Binder swaps against a phage KTSC domain protein

The target is the KTSC domain containing protein from an uncultured Caudovirales phage.

Target sequence: MTELIAKPIVKNKMWIVESEGTKVGNIMSVDEGGVVYLHDDQRETFPTIKILQKKYNIEFVKAEKPKKEKLDTYEVYGFPTNSAPQNQVLDVQRYLPIYTKGSKSKSFFCAGYYIIKFSSTWVRAYCPKLITLNRYEYQGPFKTQERMVEAMREANGQ

Starting minibinder: SRRELRRRLRKFTNRELADFVTIAYDIDVEDDNEPIYKFDFQKYAKEEPEDFDELLDYLIDYIQ

Computed backbone of the complex, before any changes:
Amino acid sequence: MTELIAKPIVKNKMWIVESEGTKVGNIMSVDEGGVVYLHDDQRETFPTIKILQKKYNIEFVKAEKPKKEKLDTYEVYGFPTNSAPQNQVLDVQRYLPIYTKGSKSKSFFCAGYYIIKFSSTWVRAYCPKLITLNRYEYQGPFKTQERMVEAMREANGQ
Amino acid sequence: SRRELRRRLRKFTNRELADFVTIAYDIDVEDDNEPIYKFDFQKYAKEEPEDFDELLDYLIDYIQ
Repeated sequence: MTELIAKPIVKNKMWIVESEGTKVGNIMSVDEGGVVYLHDDQRETFPTIKILQKKYNIEFVKAEKPKKEKLDTYEVYGFPTNSAPQNQVLDVQRYLPIYTKGSKSKSFFCAGYYIIKFSSTWVRAYCPKLITLNRYEYQGPFKTQERMVEAMREANGQ
Repeated sequence: SRRELRRRLRKFTNRELADFVTIAYDIDVEDDNEPIYKFDFQKYAKEEPEDFDELLDYLIDYIQ
């Protein structure tokens, strides 16, 4: 029996459901007063969260602290990551160390530290998703948080 | 300052807010069909302004 944890990402509106740290689905509130659970290409509607929670034995937790420590315990082509990498590939044209968190996962991540530009603001990112780097201007990969912070300060004019 | 960052974040598009949330919360995202990319943050800000400010505070803490 898989133990499921629902983590809120938009208060009272959206949750990520995880099984042993791996995302398995989404829960969303609907305007009509129920919830929708999306998992494994299925869409199930429930009149209340409690009915959904009871059917799947989901534990709803508070939002995690932003400073939960994530150690650099693995590397992909010499760049750090906090997840056991799989399907590792070096994109030699962009020099991106790409990996997935599961053997069948289609979520591609980039090892290392980066800065990404949203509108007028550069923000730090650790092991960002490939689709994000395809969408925004970025710098990296950096091998250390210190190098990333130096780049962020310079890029923001500090 | 937190006040300046809040002002800047309020100008982000729904797409930018979704992308930033996925970074700050470390969310696995395969493509643009994921629910977070369909969420109307502008509507949320109008209907639940206190909850939206909590989200902004989280994102500001992440930037720092």

Nothing was tested at the bench: all structures and effects on binding are a model's predictions.

Mutant 1. E30D + F41Y was predicted to be severely damaging. In the starting binder, loop residue E30 only grazed target K106 and S107, while F41 in helix 3 rested on target V10. The swaps shortened an acid and added a hydroxyl to a ring at a nonpolar contact. The model could not place the mutant reliably, leaving no new contacts to interpret.

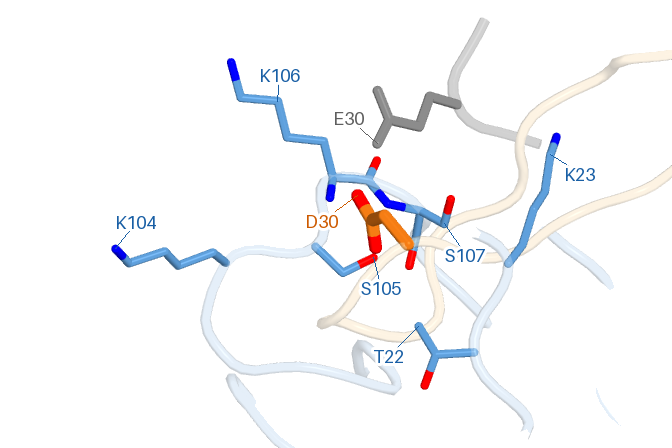
E30D overlaid on the earlier pose near target K106 and S107, with the old side chain gray, the new one orange and target residues blue. Throughout, dashed lines are the polar contacts of just the one model drawn; some don't hold up in repeat predictions, and the text doesn't count them.

Mutant 2. E16D + I23L + E34I made the binder far less likely to bind, by the model. E16 in helix 2 had lain against target F118, S119 and Y136 and hydrogen bonded to S119. The shorter aspartate kept only a hydrogen bond to Y136. L23 still met target F118 and A125 and added P128, while I34 gave up a salt bridge to target K23. Weaker anchoring of helix 2 may have contributed.

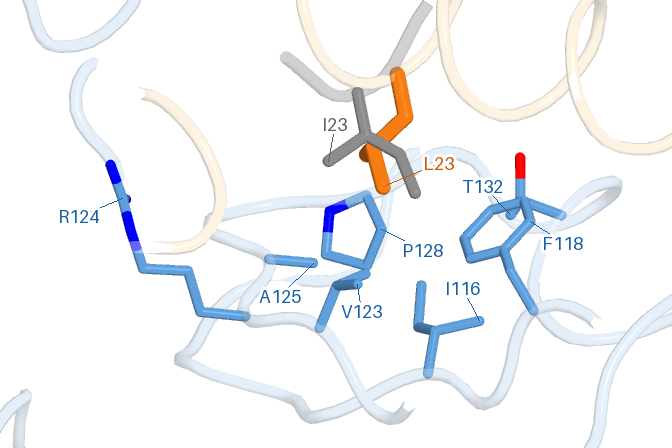
I23L with target F118, A125 and P128.

Mutant 3. The prediction for I27Q + D51E was damaging. Glutamine kept the loop's contacts with target I9 and I16, but put a polar amide against two hydrocarbon side chains, plausibly a poor trade. In helix 4, E51 only brushed target K11, where D51 had formed a salt bridge. Binder D28 also lost its bonds to target K23 and K101.

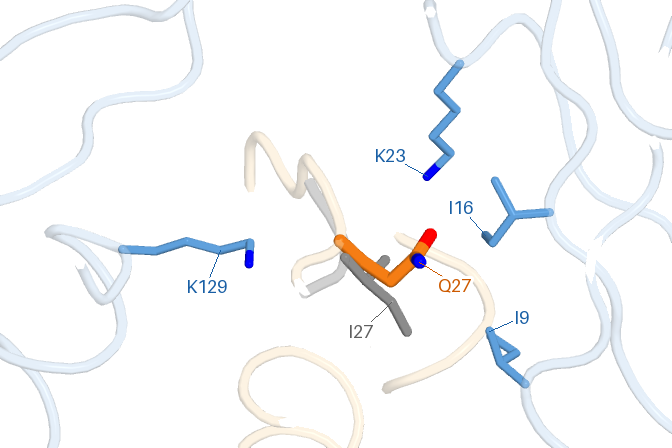
I27Q beside target I9 and I16.

Mutant 4. With R8N + Y25H + P35N, binding became much less likely, by the model. Binder R8 in helix 1 had hardly reached the target, but Y25 had leaned on target I9, and P35 on target M14, N26 and M28. No dependable pose emerged. More polar side chains at those two contacts, and the loss of proline's stiffness in the loop, are possible causes.

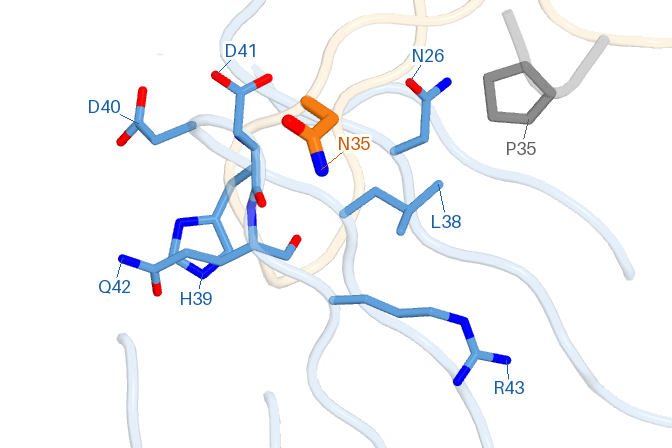
P35N overlaid on the earlier pose, with target N26, L38 and R43.

Mutant 5. F12I + D19I was predicted to be damaging. The ring of binder F12 had covered target F118, S119 and T121, whereas isoleucine reached only F118. D19 in helix 2 had made a salt bridge to target R135 and a hydrogen bond to Y136. I19 touched target T132 and Y136 but could form neither bond, which seems the likelier cost.

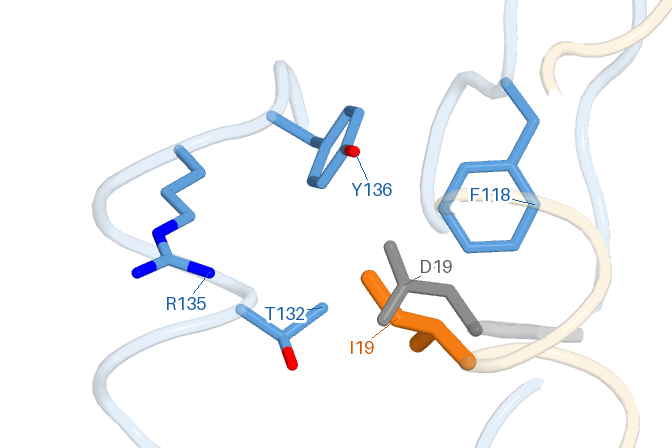
D19I among target F118, T132, R135 and Y136.

Mutant 6. F12V + R15W + E30Q left the binder less likely to bind, by the model. The small valine only skimmed target F118 and S119. Tryptophan removed a like-charge pairing with target R135, but also lost the packing that R15 had provided there. Q30 stayed as peripheral as E30. Binder E16 came off target F118 too, so thinner coverage of that ring may have mattered.

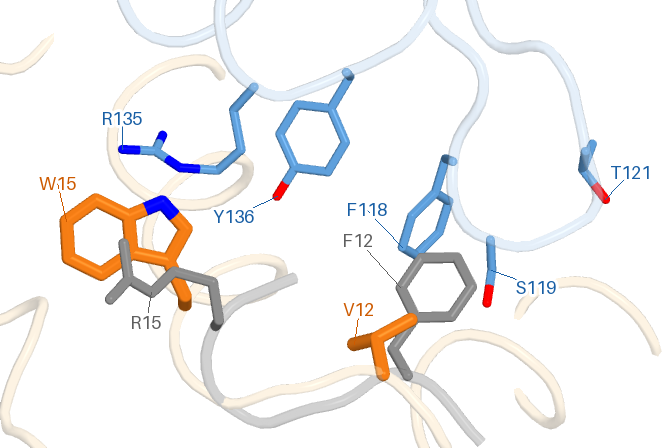
F12V and R15W near target F118, S119 and R135.

Mutant 7. E16K + D19Q + E54Y came out as heavily damaging in the prediction, with no trustworthy pose. Three binder acids went at once: E16 had bonded to target S119, D19 to R135 and Y136, and E54 in helix 4 to K11. Making the binder more positive probably suited this basic surface poorly, though the swaps could not be separated.

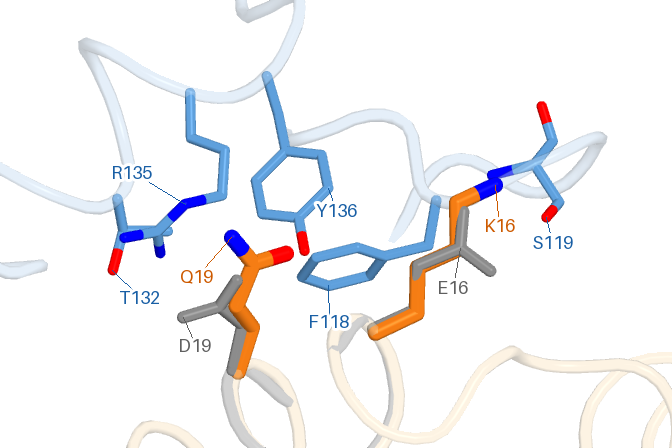
D19Q and E16K overlaid on the earlier pose, facing target S119, R135 and Y136.

Mutant 8. I23E + I27L + E34D was predicted to be tolerated, with little net change. Position 23 left target F118 and A125, and its new carboxylate formed a salt bridge with K129 and a hydrogen bond with T132. L27 kept target I16, lost I9 and bonded to K129 through its backbone. D34 retained the bridge to target K23. Polar gains apparently offset lost packing, and the starting design remained the running best.

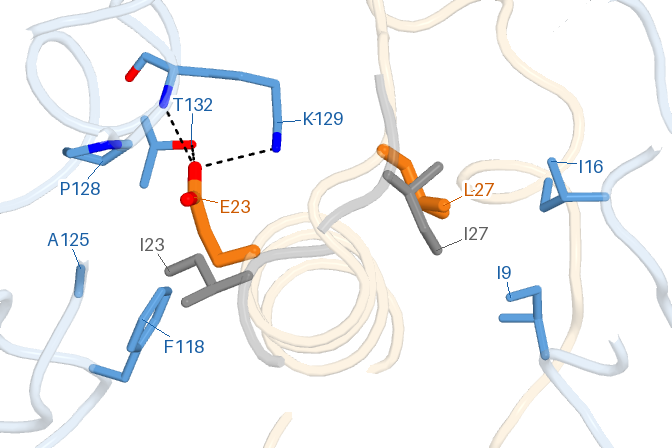
I23E and I27L with target I16, F118, K129 and T132.

Mutant 9. By the model, Y25L + F39L + E54W was less likely to bind. L25 still touched target I9. Binder F39 had spanned target V10, K13 and M14, but leucine held only K13, suggesting that this patch favored the broader ring. W54 exchanged the salt bridge to target K11 for a contact with target A63.

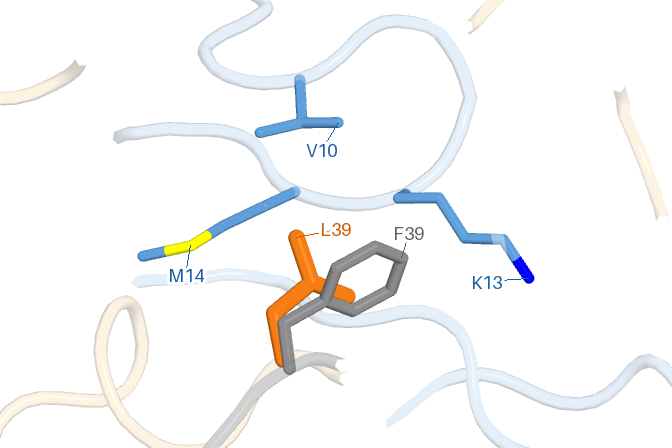
F39L against target V10, K13 and M14.

Mutant 10. F20W + D28R + F39Y was predicted to do major damage, and its placement was unresolved. Binder F20 had sat against target F118 and V123, where tryptophan may have been too bulky. D28R put a positive charge where an acid had paired with target K101, close to K23. F39Y added a hydroxyl at the target's V10 and M14 patch. Any of these could have been responsible.

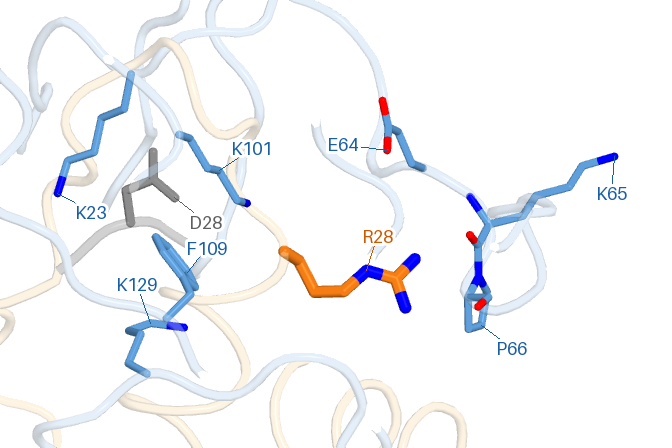
D28R overlaid on the earlier pose, near target K23, K101 and F109.

Mutant 11. Y25L + F39W + Y62I was far less likely to bind, by the model. Binder Y25 and Y62 had supplied rings to target I9 and R124, and both became aliphatic, while the ring at 39 grew. No reliable complex was found. Y25L had allowed a pose in mutant 9, which cast suspicion on the other two swaps or on the combination.

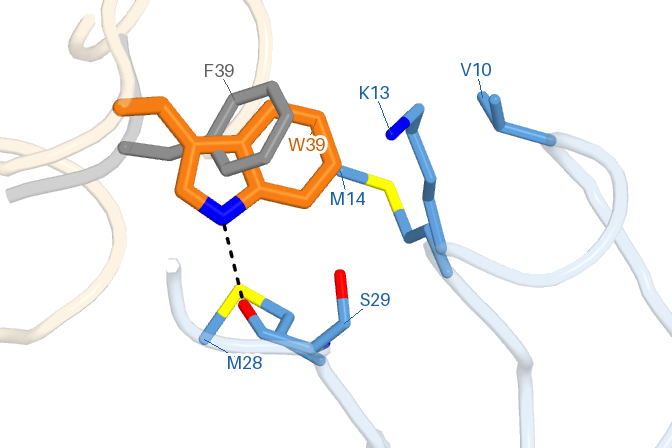
F39W by target V10, K13 and M14.

Mutant 12. R15Q + E30D was tolerated in the prediction, about level with the running best, and was not kept. Glutamine stayed against target R135 without the like charge, and the formerly peripheral position 30 now hydrogen bonded to target S107. Binder F41 lost its contact with target V10. Since E30D was acceptable here, F41Y became the likelier culprit in mutant 1.

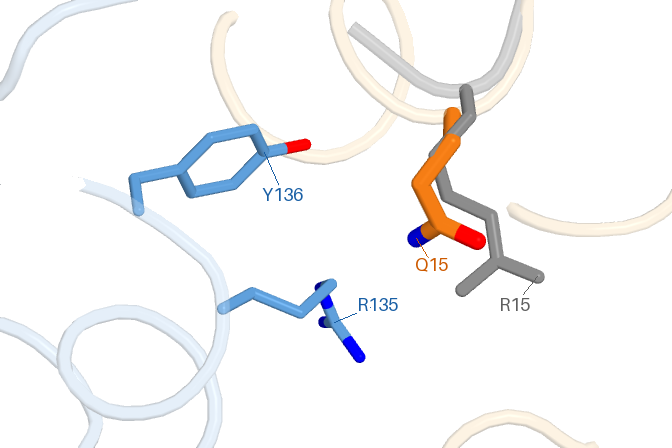
R15Q next to target R135 and Y136.

Mutant 13. T22E + E30Q + E34A was predicted to be advantageous. T22 in helix 2 had scarcely reached target K129, but the longer, negative glutamate lay along it and formed a salt bridge. Binder D28 also switched its pairing from target K101 to K129. Q30 made only glancing contacts, and A34 dropped the bridge to target K23. Engaging K129 was a plausible source of the gain, though not isolated. All three swaps entered the running best.

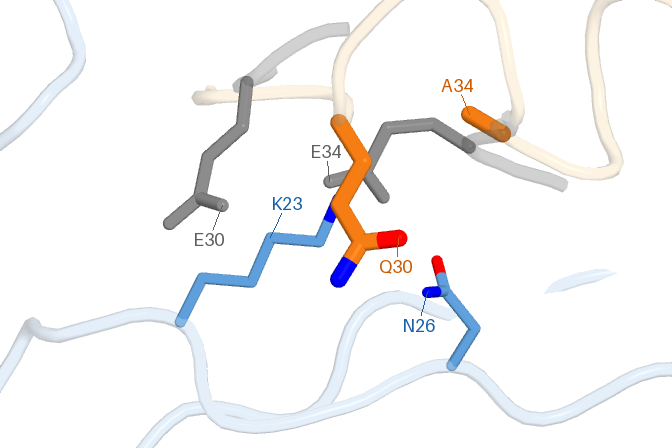
E30Q and E34A near target K23 and N26, with the old binder overlaid on the new pose.

Mutant 14. Adding R15A + I23M + D26P was predicted to be very damaging. Alanine lost the contact with target R135, and methionine kept target F118 but not A125. Position 26 had little contact before or after, yet proline restricts the backbone and may have reshaped the loop. In line with that, binder I27 left target I9 and D28 lost its bridge to target K129.

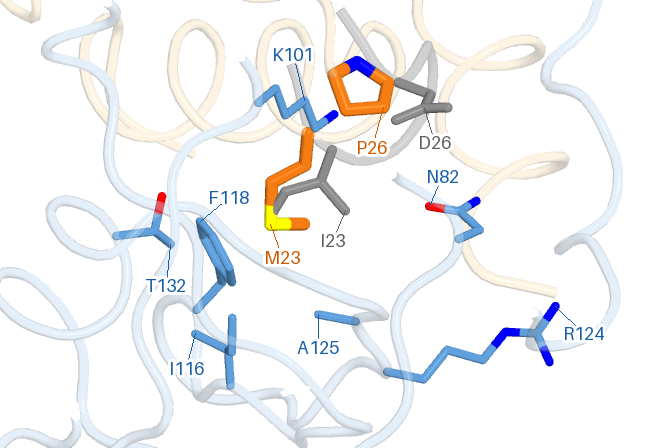
I23M and D26P with target K101, F118 and A125.

Mutant 15. F20L + D51E + Y58N made binding more likely, by the model, and became the running best. L20 kept target F118 and V123 with a smaller nonpolar side chain. E51 touched target K11 without the salt bridge, and position 58 in helix 4 moved from target K65 to P66. The pose shifted, bringing binder A24 and Y25 onto target P66 while E22 lost its salt bridge. Smaller side chains may have allowed a better fit overall.

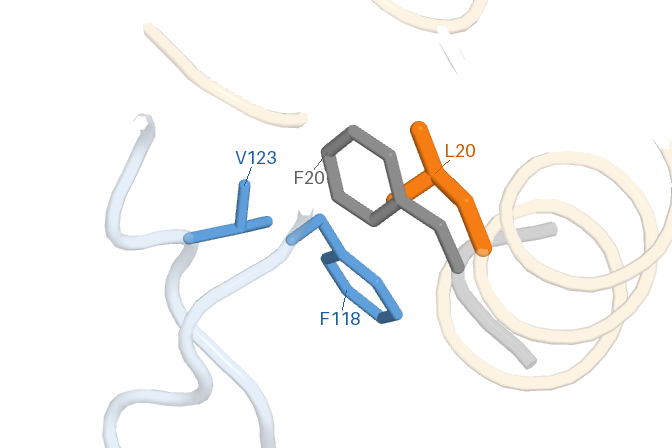
F20L against target F118 and V123.

Mutant 16. The model predicted F12L + K38G to be advantageous, and both swaps were kept. L12 held target F118 but let go of S119, as did binder E16. Loop position 38 had no lasting target contact as either lysine or glycine. These contacts did not explain the gain. Glycine may have eased the loop's geometry, or removing a positive charge may have helped near a basic target.

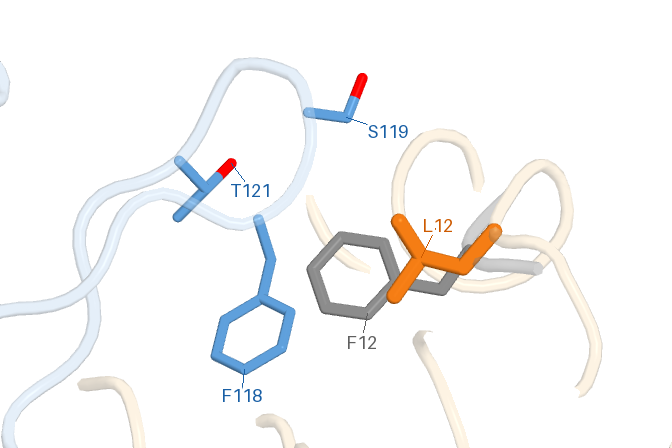
F12L with target F118, S119 and T121.

The overall best was mutant 16, carrying F12L + F20L + T22E + E30Q + E34A + K38G + D51E + Y58N. By the model, it was far more likely to bind than the start, and its interface was confidently predicted.

Final sequence: SRRELRRRLRKLTNRELADLVEIAYDIDVQDDNAPIYGFDFQKYAKEEPEEFDELLDNLIDYIQ

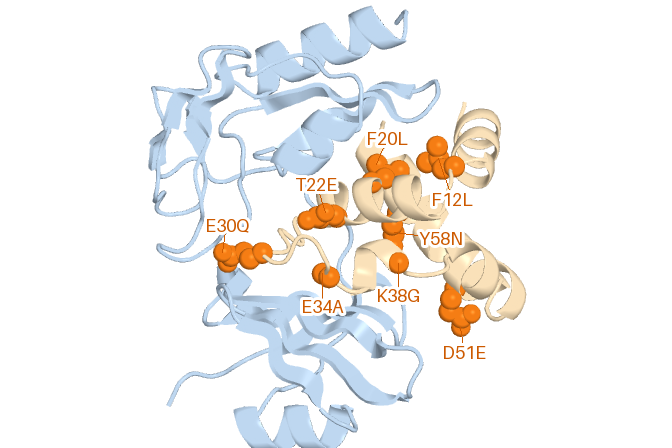
The final complex, with the target pale blue, the binder pale orange and side chains that differ from the start as orange spheres.

The predictions favored nonpolar cover for two target patches. Binder L12, L20 and I23 gathered around target F118, with L20 also reaching V123. Binder Y25, I27, P35, I36, F39, F41 and Y44 covered the region of target I9, V10, M14, I16 and M28. Leucine sufficed at 12 and 20, whereas every mutant replacing F39 fared worse, always alongside other swaps.

Around those patches, the predictions favored acids facing the target's basic residues. In the final model, binder D19 paired with target R135, D26 with K70, D28 with K101, D31 with R43, D32 with K129, E51 with K11 and D61 with K65. Binder E22 lay against target K129, and Y62 packed and hydrogen bonded at target R124. Binder positions 30 and 34 were more forgiving, and 23 could trade packing for polar bonds.

On this evidence, which came entirely from combined swaps, the things to avoid were removing the acid at binder position 19, positive charges at 16 or 28, larger rings at 20, 39 or 41, polar side chains at 27 or 35, and proline at 26.